# Mutating an antibody Fv against ThiS

The target is the thiamine biosynthesis protein ThiS from Thermodesulfobacteriota.

Target sequence: MDIICNGEQKNISPLTTLQDLALTLGLNPRGIVAELNGKIVEHGSFAEHTLREGDRVELIRFVGGG

Starting Fv, numbered sequentially along each chain: VH: QVQLQQSGTELMRPGASVKISCKAFGYTFTDYYMNWMKQRPGQGLDWIGYIYPRSGITTNNRKFKGKATLTVDRSSSTAYMELSSLTSEDSAVYYCARRGETIFILDYWGQGTLVTVSA VL: DIVLTQSPTYLAVSLGQRATISCRASESFPEGFPHFLHWYQQKPGQPPKLLIYRASNLQSGIPARFSGSGSRTDFTLTINPVETDDVATYYCQQSLQRPYTFGSGTKLEIK

Computed backbone of the complex, before any changes:
């Protein structure tokens, strides 16, 4: 299924979660912020968000962790 | 030194279309979303939408769907916004602004483009 | 859509005193991660300039007399001490959810 991730089209497997997507991109879920379809999602709930066809996702490294 | 330079004042008639530009300097144009805002005289700011220059994929505020079309020319590091079917409600200053890489902020703004639509 | 209501609309402050500007959101910002509420300064004839990001972080190049705080629905921009260069209109802006929205604005004047 196709989503838009960080402004670009990406093909992903069915039942992929936000957490799976982050890990596939080599990102630490605890070190990023996600926006799913225009709403910010906290990292503790990434595994509860299964992605769907046409979802728009922004995954950005959190600067304030240093 | 990041800089966004917008095209000049546009004096337009109702029903026409106008295309305004925002040329980026001092950074990698394709790495940062470009946003557009509208500010009518004496009023606050409305977010119009953004475009990711690498892909050309846009996201618009539904309030401006059908009114504003966002595009880019990657070779000239220039973003464009076209406003269609102009009315007096479209008379405003329009800003482009870069979204910062890490935190969803508008860290650098263009100088603004005044669009005036006369009856 | 998240509505951001600023108060006061107009603020007159003596040089050297503290200015406090409030931004109230129609929806609560979640606790436990960054507040996506930002502050901008706009002088006449100029574009807005970023002052504070994520409620309390000072943007590079902005004087330390600007500070931000708040959580949930109530956010504050503080200018202390106020200087003549601070005469401007101030806006809060949220990027918690689309459409991104701006506050109604607060115009600061020196009395």
């Amino acid at each position: 299924m196709d989503i838009i991730c960080n402004g670009e089209q990406k093909n992903i497997s069915p039942l992929t979660t936000l957490q799976d997507l982050a890990l596939t991109l080599g990102l630490n879920p605890r070190g990023i912020v996600a926006e799913l379809n225009g709403k910010i999602v906290e990292h503790g709930s990434f595994a509860e968000h299964t992605l769907r066809e046409g979802d728009r996702v922004e995954l950005i490294r959190f600067v304030g962790g240093g | 030194q990041v800089q966004l330079q917008q095209s000049g004042t546009e004096l337009m008639r109702p029903g026409a279309s106008v295309k305004i530009s925002c040329k980026a300097f001092g950074y990698t144009f394709t790495d940062y979303y470009m946003n557009w805002m509208k500010q009518r005289p004496g009023q606050g700011l409305d977010w119009i939408g953004y475009i990711y220059p690498r892909s050309g994929i846009t996201t618009n505020n539904r309030k401006f769907k059908g009114k504003a079309t966002l595009t880019v020319d990657r070779s000239s590091s220039t973003a464009y916004m076209e406003l269609s079917s102009l009315t007096s409600e479209d008379s405003a200053v329009y800003y482009c602004a870069r979204r910062g890489e890490t935190i969803f902020i508008l860290d650098y703004w263009g100088q603004g483009t005044l669009v005036t639509v006369s009856a | 859509d998240i509505v951001l209501t600023q108060s006061p609309t107009y603020l007159a402050v003596s040089l050297g005193q503290r200015a406090t500007i409030s931004c109230r959101a129609s929806e609560s910002f979640p606790e436990g991660f960054p507040h996506f509420l930002h502050w901008y300064q706009q002088k006449p004839g100029q574009p807005p300039k970023l002052l504070i990001y994520r409620a309390s972080n000072l943007q590079s190049g902005i004087p330390a007399r600007f500070s931000g705080s708040g959580s949930r629905t109530d956010f504050t921009l503080t200018i202390n001490p106020v200087e003549t260069d601070d005469v401007a209109t101030y806006y809060c802006q949220q990027s918690l959810q689309r459409p991104y929205t701006f506050g109604s604005g607060t115009k600061l004047e020196i009395k």

All structures and outcomes here come from computational predictions of the interface, not from measurements.

## CDR-L3 and the heavy-chain loops

The first step, light-chain R98K in CDR-L3, raises computed binding. Both residues rest against target Gly38 and share a backbone hydrogen bond with it, but lysine adds a salt bridge to target Glu35. The shorter side chain apparently places its charge better, and this becomes the working design.

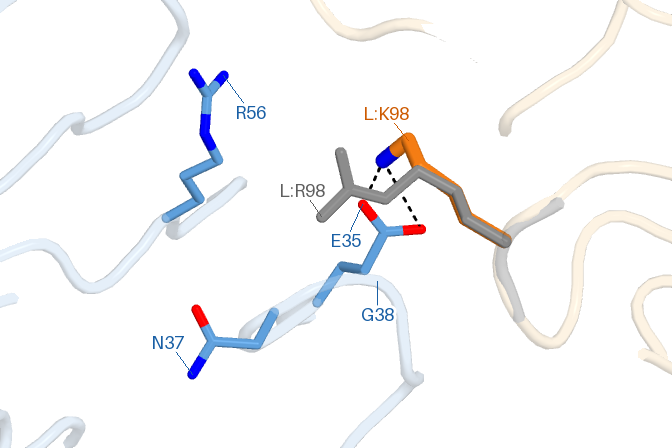
Light-chain R98K near target Glu35 and Gly38, with the old side chain gray, the new one orange and target residues blue. Dashes in these pictures mark polar contacts in a single prediction; some don't hold up in repeat predictions, and the text doesn't count them.

With heavy-chain Y52F/T59W/I105L, computed binding goes up again, and all three mutations stay. In CDR-H2, Trp59 trades threonine's hydrogen bond to target Arg56 for packing across target Asn37, Gly38 and Arg56. Phe52 covers target Gly7 and Glu8 as tyrosine did, and position 105 still has no steady contact. The broad indole is the likeliest contributor, though it is not tested alone.

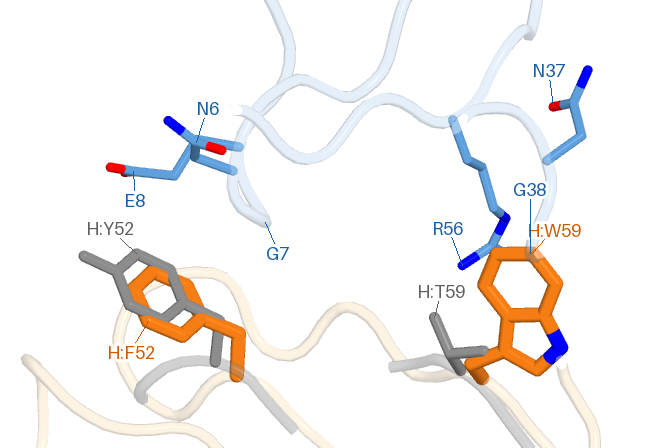
Heavy-chain Y52F/T59W with target Gly7, Glu8, Asn37, Gly38 and Arg56.

Heavy-chain D31S leaves computed binding about level and is not kept. Neither side chain at this CDR-H1 position holds a contact with ThiS, so the charge probably matters little.

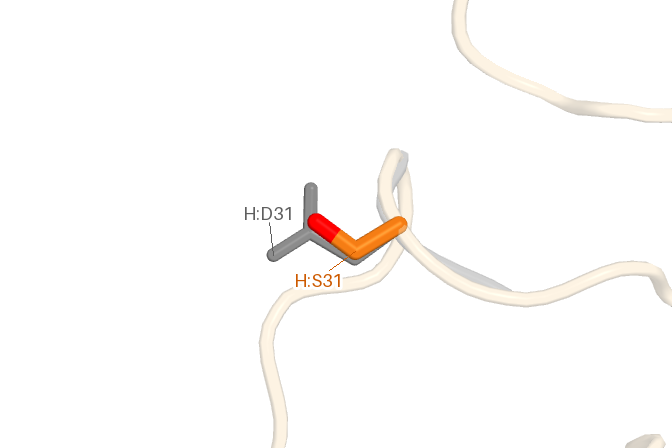
Heavy-chain D31S, with no target residue near enough to draw.

Combining heavy-chain F104V with light-chain N57R/K98Q/Y100S sends computed binding sharply down, and the set is dropped. Neutral Gln98 keeps the backbone bond to target Gly38 but loses the salt bridge to target Glu35. Val104 gives up phenylalanine's packing on target Glu35 and Ile40, while light-chain Arg57 and Ser100 offer little or no contact. Heavy-chain Trp59 also loses its packing, so the cost may be shared.

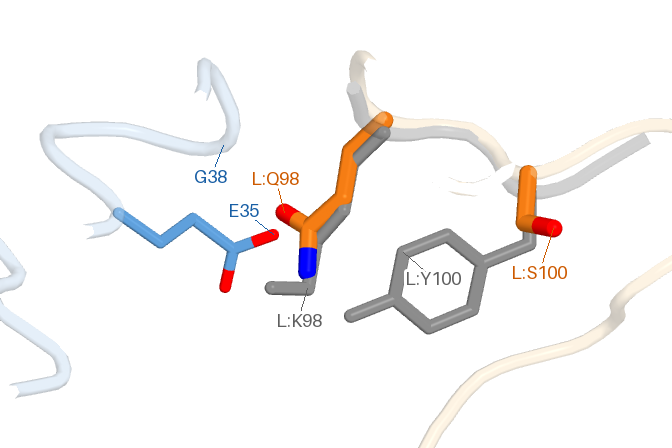
Light-chain K98Q/Y100S beside target Glu35 and Gly38.

## CDR-H3 and CDR-L1

The next step, heavy-chain T102W/I103S with light-chain F33V, makes no real difference to computed binding and is set aside. Trp102 gains packing on target Leu59 and Arg61, but Ser103 surrenders isoleucine's packing on target Val33 and Ile60, so the two may cancel. Light-chain Val33 reaches target Ile40 and Glu42 just as the larger ring did.

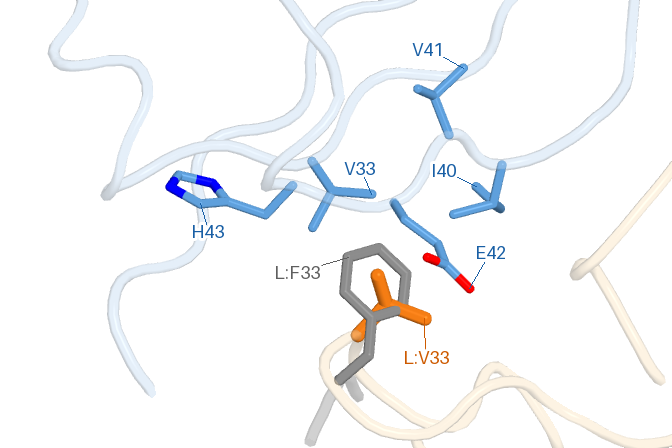
Light-chain F33V with target Ile40, Val41 and Glu42.

Heavy-chain R54K/E101K with light-chain F33V/Y100T lifts computed binding and enters the working design. Lys54 preserves the salt bridge to target Glu8, Lys101 only grazes target Ile60 as glutamate did, and the valine retains its predecessor's packing. Thr100 loses a marginal touch on target Glu35. These contacts do not explain the gain.

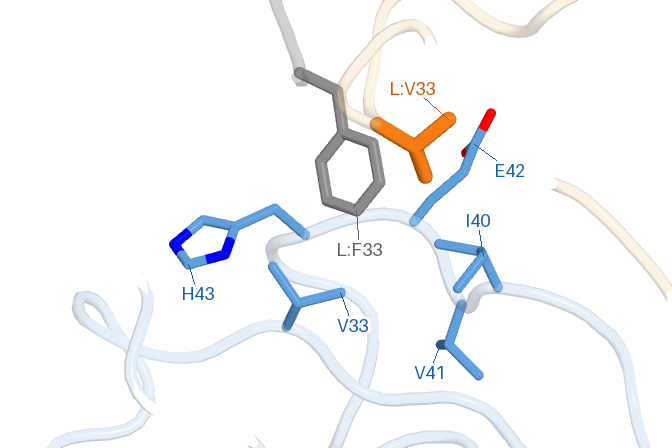
Light-chain F33V alongside target Val33 and the stretch from Ile40 to His43.

Light-chain F36Y on its own leaves computed binding essentially unchanged, so phenylalanine stays. Either ring lies against the hydrophobic target residues Val33 and Ile40, and the added hydroxyl finds no hydrogen-bond partner on ThiS.

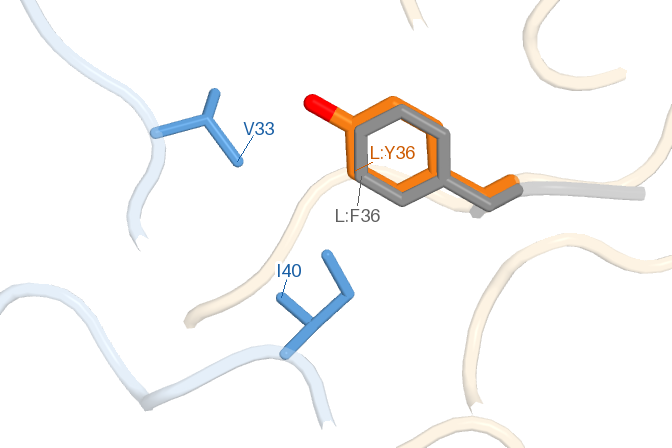
Light-chain F36Y against target Val33 and Ile40.

When light-chain F36Y comes with heavy-chain I103S/F104I, computed binding rises, and all three are carried forward. Phe104 had covered target Val33, Ile40, Glu58 and Ile60, whereas Ile104 meets the target's C-terminal Gly66, with Ser103 brushing the same tail. Tyr36 now packs against Gly66 too and hydrogen-bonds to its backbone, and heavy-chain Thr102 gains a backbone bond to target Arg61. Smaller CDR-H3 side chains plausibly let the tail settle where the hydroxyl can reach it.

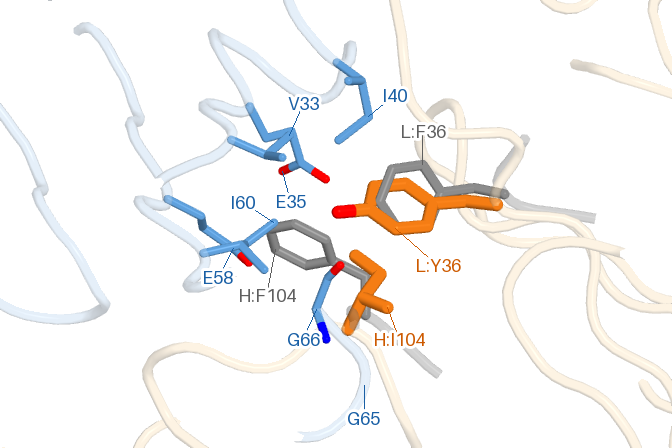
Light-chain F36Y and heavy-chain F104I with target Val33, Ile40, Ile60 and Gly66.

## Around CDR-H2 and target Glu58

Heavy-chain Y33H/Y50W/S55F/L105N lowers computed binding and is discarded. Tyr33 and Ser55 had both hydrogen-bonded to the backbone of target Gly7; His33 bonds to target Glu58 instead, and Phe55 merely packs. Trp50 loses tyrosine's bond to Glu58, and Asn105 leaves target Gly65. Removing well-placed hydroxyls probably costs more than the new contacts return.

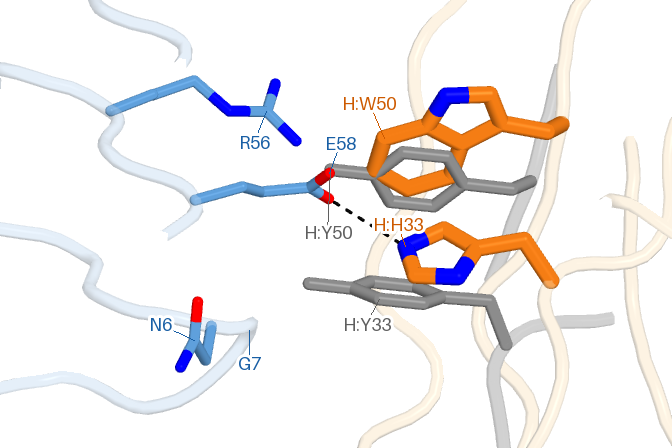
Heavy-chain Y33H/Y50W near target Gly7, Arg56 and Glu58.

After heavy-chain I57W/T58D with light-chain R54G, computed binding falls steeply, and the working design stands. Light-chain Arg54, in CDR-L2, had hydrogen-bonded to the backbones of target Phe62 and Gly66, and glycine replaces none of that. Trp57 keeps contact with target Ile4 but loses target Glu8, while Asp58 preserves the backbone bond to target Arg56. A looser hold on the tail is one likely cause.

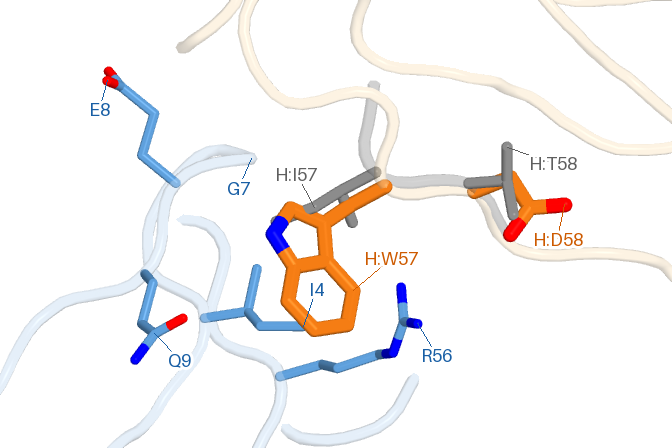
Heavy-chain I57W/T58D with target Ile4, Glu8 and Arg56.

The single mutation heavy-chain Y50R brings computed binding down and is not adopted. Arginine turns the hydrogen bond with target Glu58 into a salt bridge, but also puts positive charge close to target Arg56. Light-chain Tyr36 meanwhile lets go of target Gly66. Neutral tyrosine seems better suited to an acid with a basic neighbor.

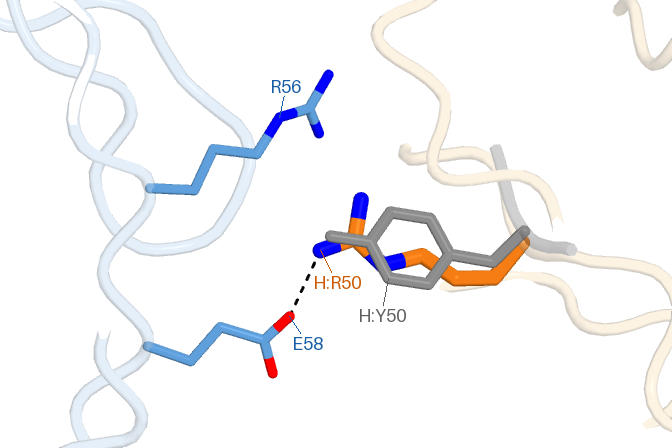
Heavy-chain Y50R beside target Arg56 and Glu58.

Heavy-chain W59T/K101R with light-chain Y36F also reduces computed binding, so none is retained. Arg101 keeps the salt bridge to target Glu8 and adds hydrogen bonds to target Asn6. However, Thr59 exchanges the indole's packing for a bond to target Arg56, and Phe36 loses target Gly66. The two reversions appear to outweigh the added polar contacts.

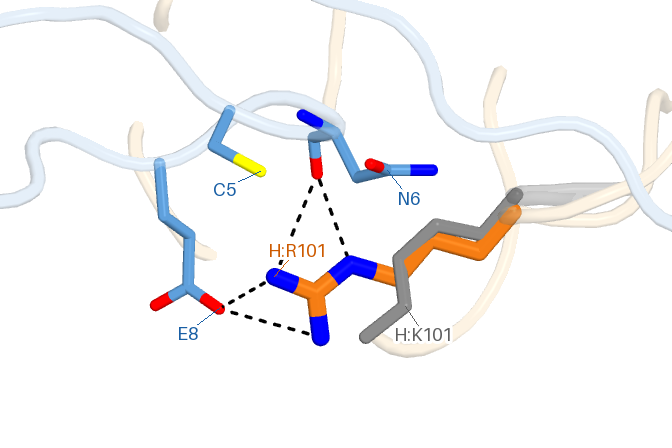
Heavy-chain K101R with target Cys5, Asn6 and Glu8.

Pairing heavy-chain S55Y/R99K with light-chain Y36F/K98R produces a large drop in computed binding, and the step is rejected. The replaced residues had bonded to target Gly7, Glu35, Gly38, Glu58 and Gly66. The mutant cannot be placed reliably on ThiS, so its contacts are unknown, though disturbing several anchors together may be responsible.

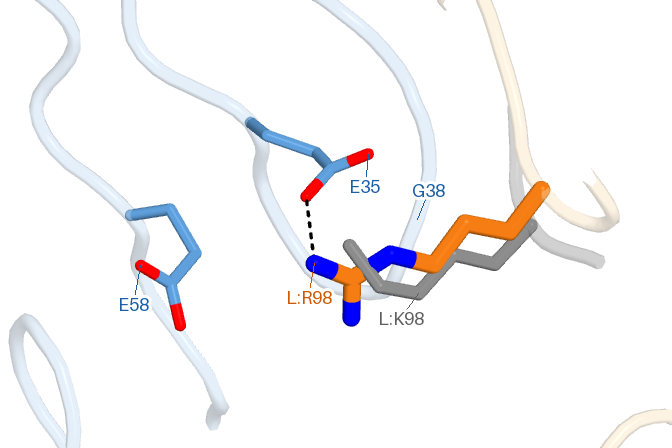
Light-chain K98R with target Glu35, Gly38 and Glu58.

## The target's Gly7 turn and C-terminal tail

Heavy-chain Y33I with light-chain P30R/G32I/R54N takes computed binding down and is left behind. Ile33 has no hydroxyl for the backbone of target Gly7, and Asn54 seems too short for target Phe62 and Gly66. In CDR-L1, Ile32 touches target Glu42 but forfeits glycine's backbone bond to target His43, while Arg30 finds no steady partner. Lost bonds to the target backbone are the common thread.

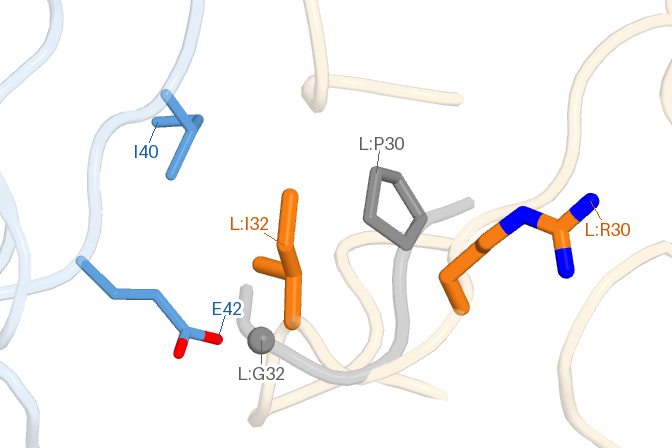
Light-chain P30R/G32I near target Ile40 and Glu42.

With heavy-chain Y33S and light-chain P34S/R54L, computed binding goes far down, and the mutations are dropped. Ser33 no longer reaches target Gly7, and Ser34 loses proline's packing on target Val33 and Phe62. Leu54 leans on Phe62, but its side chain cannot donate arginine's hydrogen bonds. The whole binding pose shifts, making blame hard to assign.

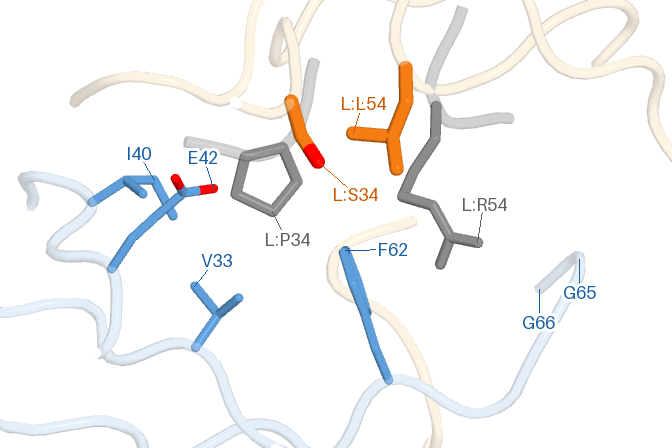
Light-chain P34S/R54L with target Val33, Glu42, Phe62 and Gly66.

Heavy-chain I57K/L105H with light-chain S95H cuts computed binding heavily and is not kept. Lys57 stays on target Ile4 but loses the packing on target Glu8 without forming a salt bridge to it. His105 leaves target Gly65, and His95 only skims target Glu35 and Ile40. Heavy-chain Thr102 also loses its bond to target Arg61, suggesting that CDR-H3 is unsettled.

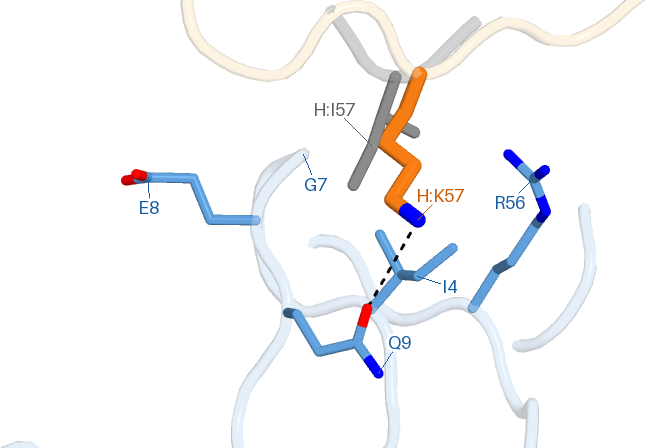
Heavy-chain I57K among target Ile4, Gly7 and Glu8.

The reversion heavy-chain F52Y holds computed binding about steady, and Phe52 remains. Both rings lie over target Gly7 and Glu8, so the hydroxyl looks dispensable. This also suggests that Y52F added little to the earlier gain.

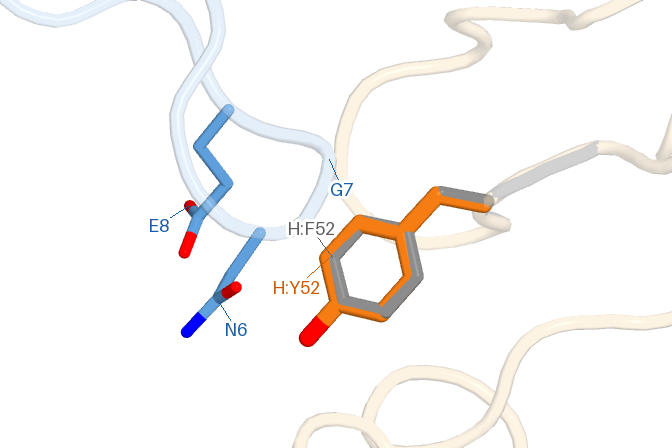
Heavy-chain F52Y beside target Asn6, Gly7 and Glu8.

Heavy-chain Y33G/I104L with light-chain L96V drives computed binding down a long way, leaving the working design unchanged. Gly33 abandons target Gly7, and Leu104 contacts target Ile60 instead of the tail's Gly66. Val96 keeps its backbone bond to target Ile40 but loses leucine's packing there. Alongside the missing tyrosine, the exact shape of these aliphatic side chains may matter.

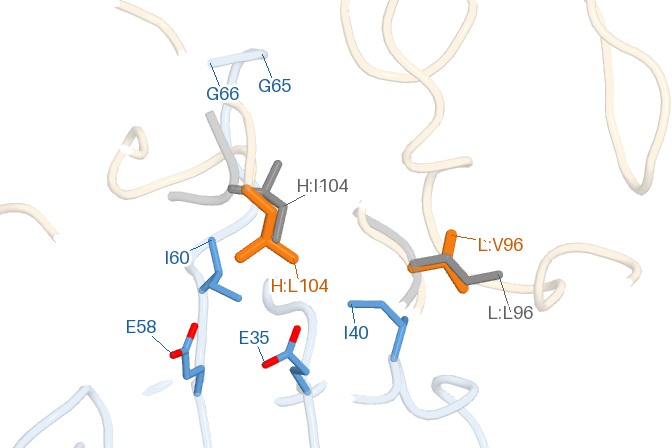
Heavy-chain I104L and light-chain L96V with target Ile40, Ile60 and Gly66.

## The whole interface

The best design carries heavy-chain Y52F/R54K/T59W/E101K/I103S/F104I/I105L and light-chain F33V/F36Y/R98K/Y100T. Its computed binding is far above that of the starting Fv, and its interface is predicted with confidence.

Final sequence: VH: QVQLQQSGTELMRPGASVKISCKAFGYTFTDYYMNWMKQRPGQGLDWIGYIFPKSGITWNNRKFKGKATLTVDRSSSTAYMELSSLTSEDSAVYYCARRGKTSILLDYWGQGTLVTVSA VL: DIVLTQSPTYLAVSLGQRATISCRASESFPEGVPHYLHWYQQKPGQPPKLLIYRASNLQSGIPARFSGSGSRTDFTLTINPVETDDVATYYCQQSLQKPTTFGSGTKLEIK

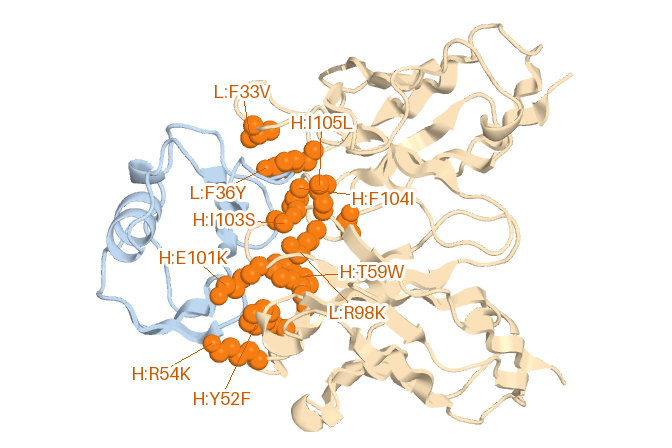
The final complex, with ThiS pale blue, the Fv pale orange and side chains that differ from the start as orange spheres.

The predictions favor a binder that hydrogen-bonds to the exposed backbone of ThiS. At target Gly7, that means hydroxyls on heavy-chain Tyr33 and Ser55, flanked by an aromatic ring at heavy-chain 52 and isoleucine at 57. At the target's tail, it means light-chain Arg54 and Tyr36, supported by aliphatic heavy-chain Ile104 and Leu105. Light-chain Gly32, Leu96 and Lys98 and heavy-chain Thr102 add backbone-to-backbone bonds.

The target's acids are best met, in these models, by light-chain Lys98 at Glu35 and Glu58, heavy-chain Arg99 and neutral Tyr50 at Glu58, and heavy-chain Lys54 and Lys101 at Glu8. Nonpolar CDR-L1 surface covers target Val33 and Ile40, and heavy-chain Trp59 spans target Asn37, Gly38 and Arg56.

The predictions disfavor arginine at heavy-chain 50, next to target Arg56. They also disfavor every set that replaces heavy-chain Tyr33 or Ile57, or light-chain Arg54 or Lys98, although those mutations come in groups and their individual costs remain uncertain.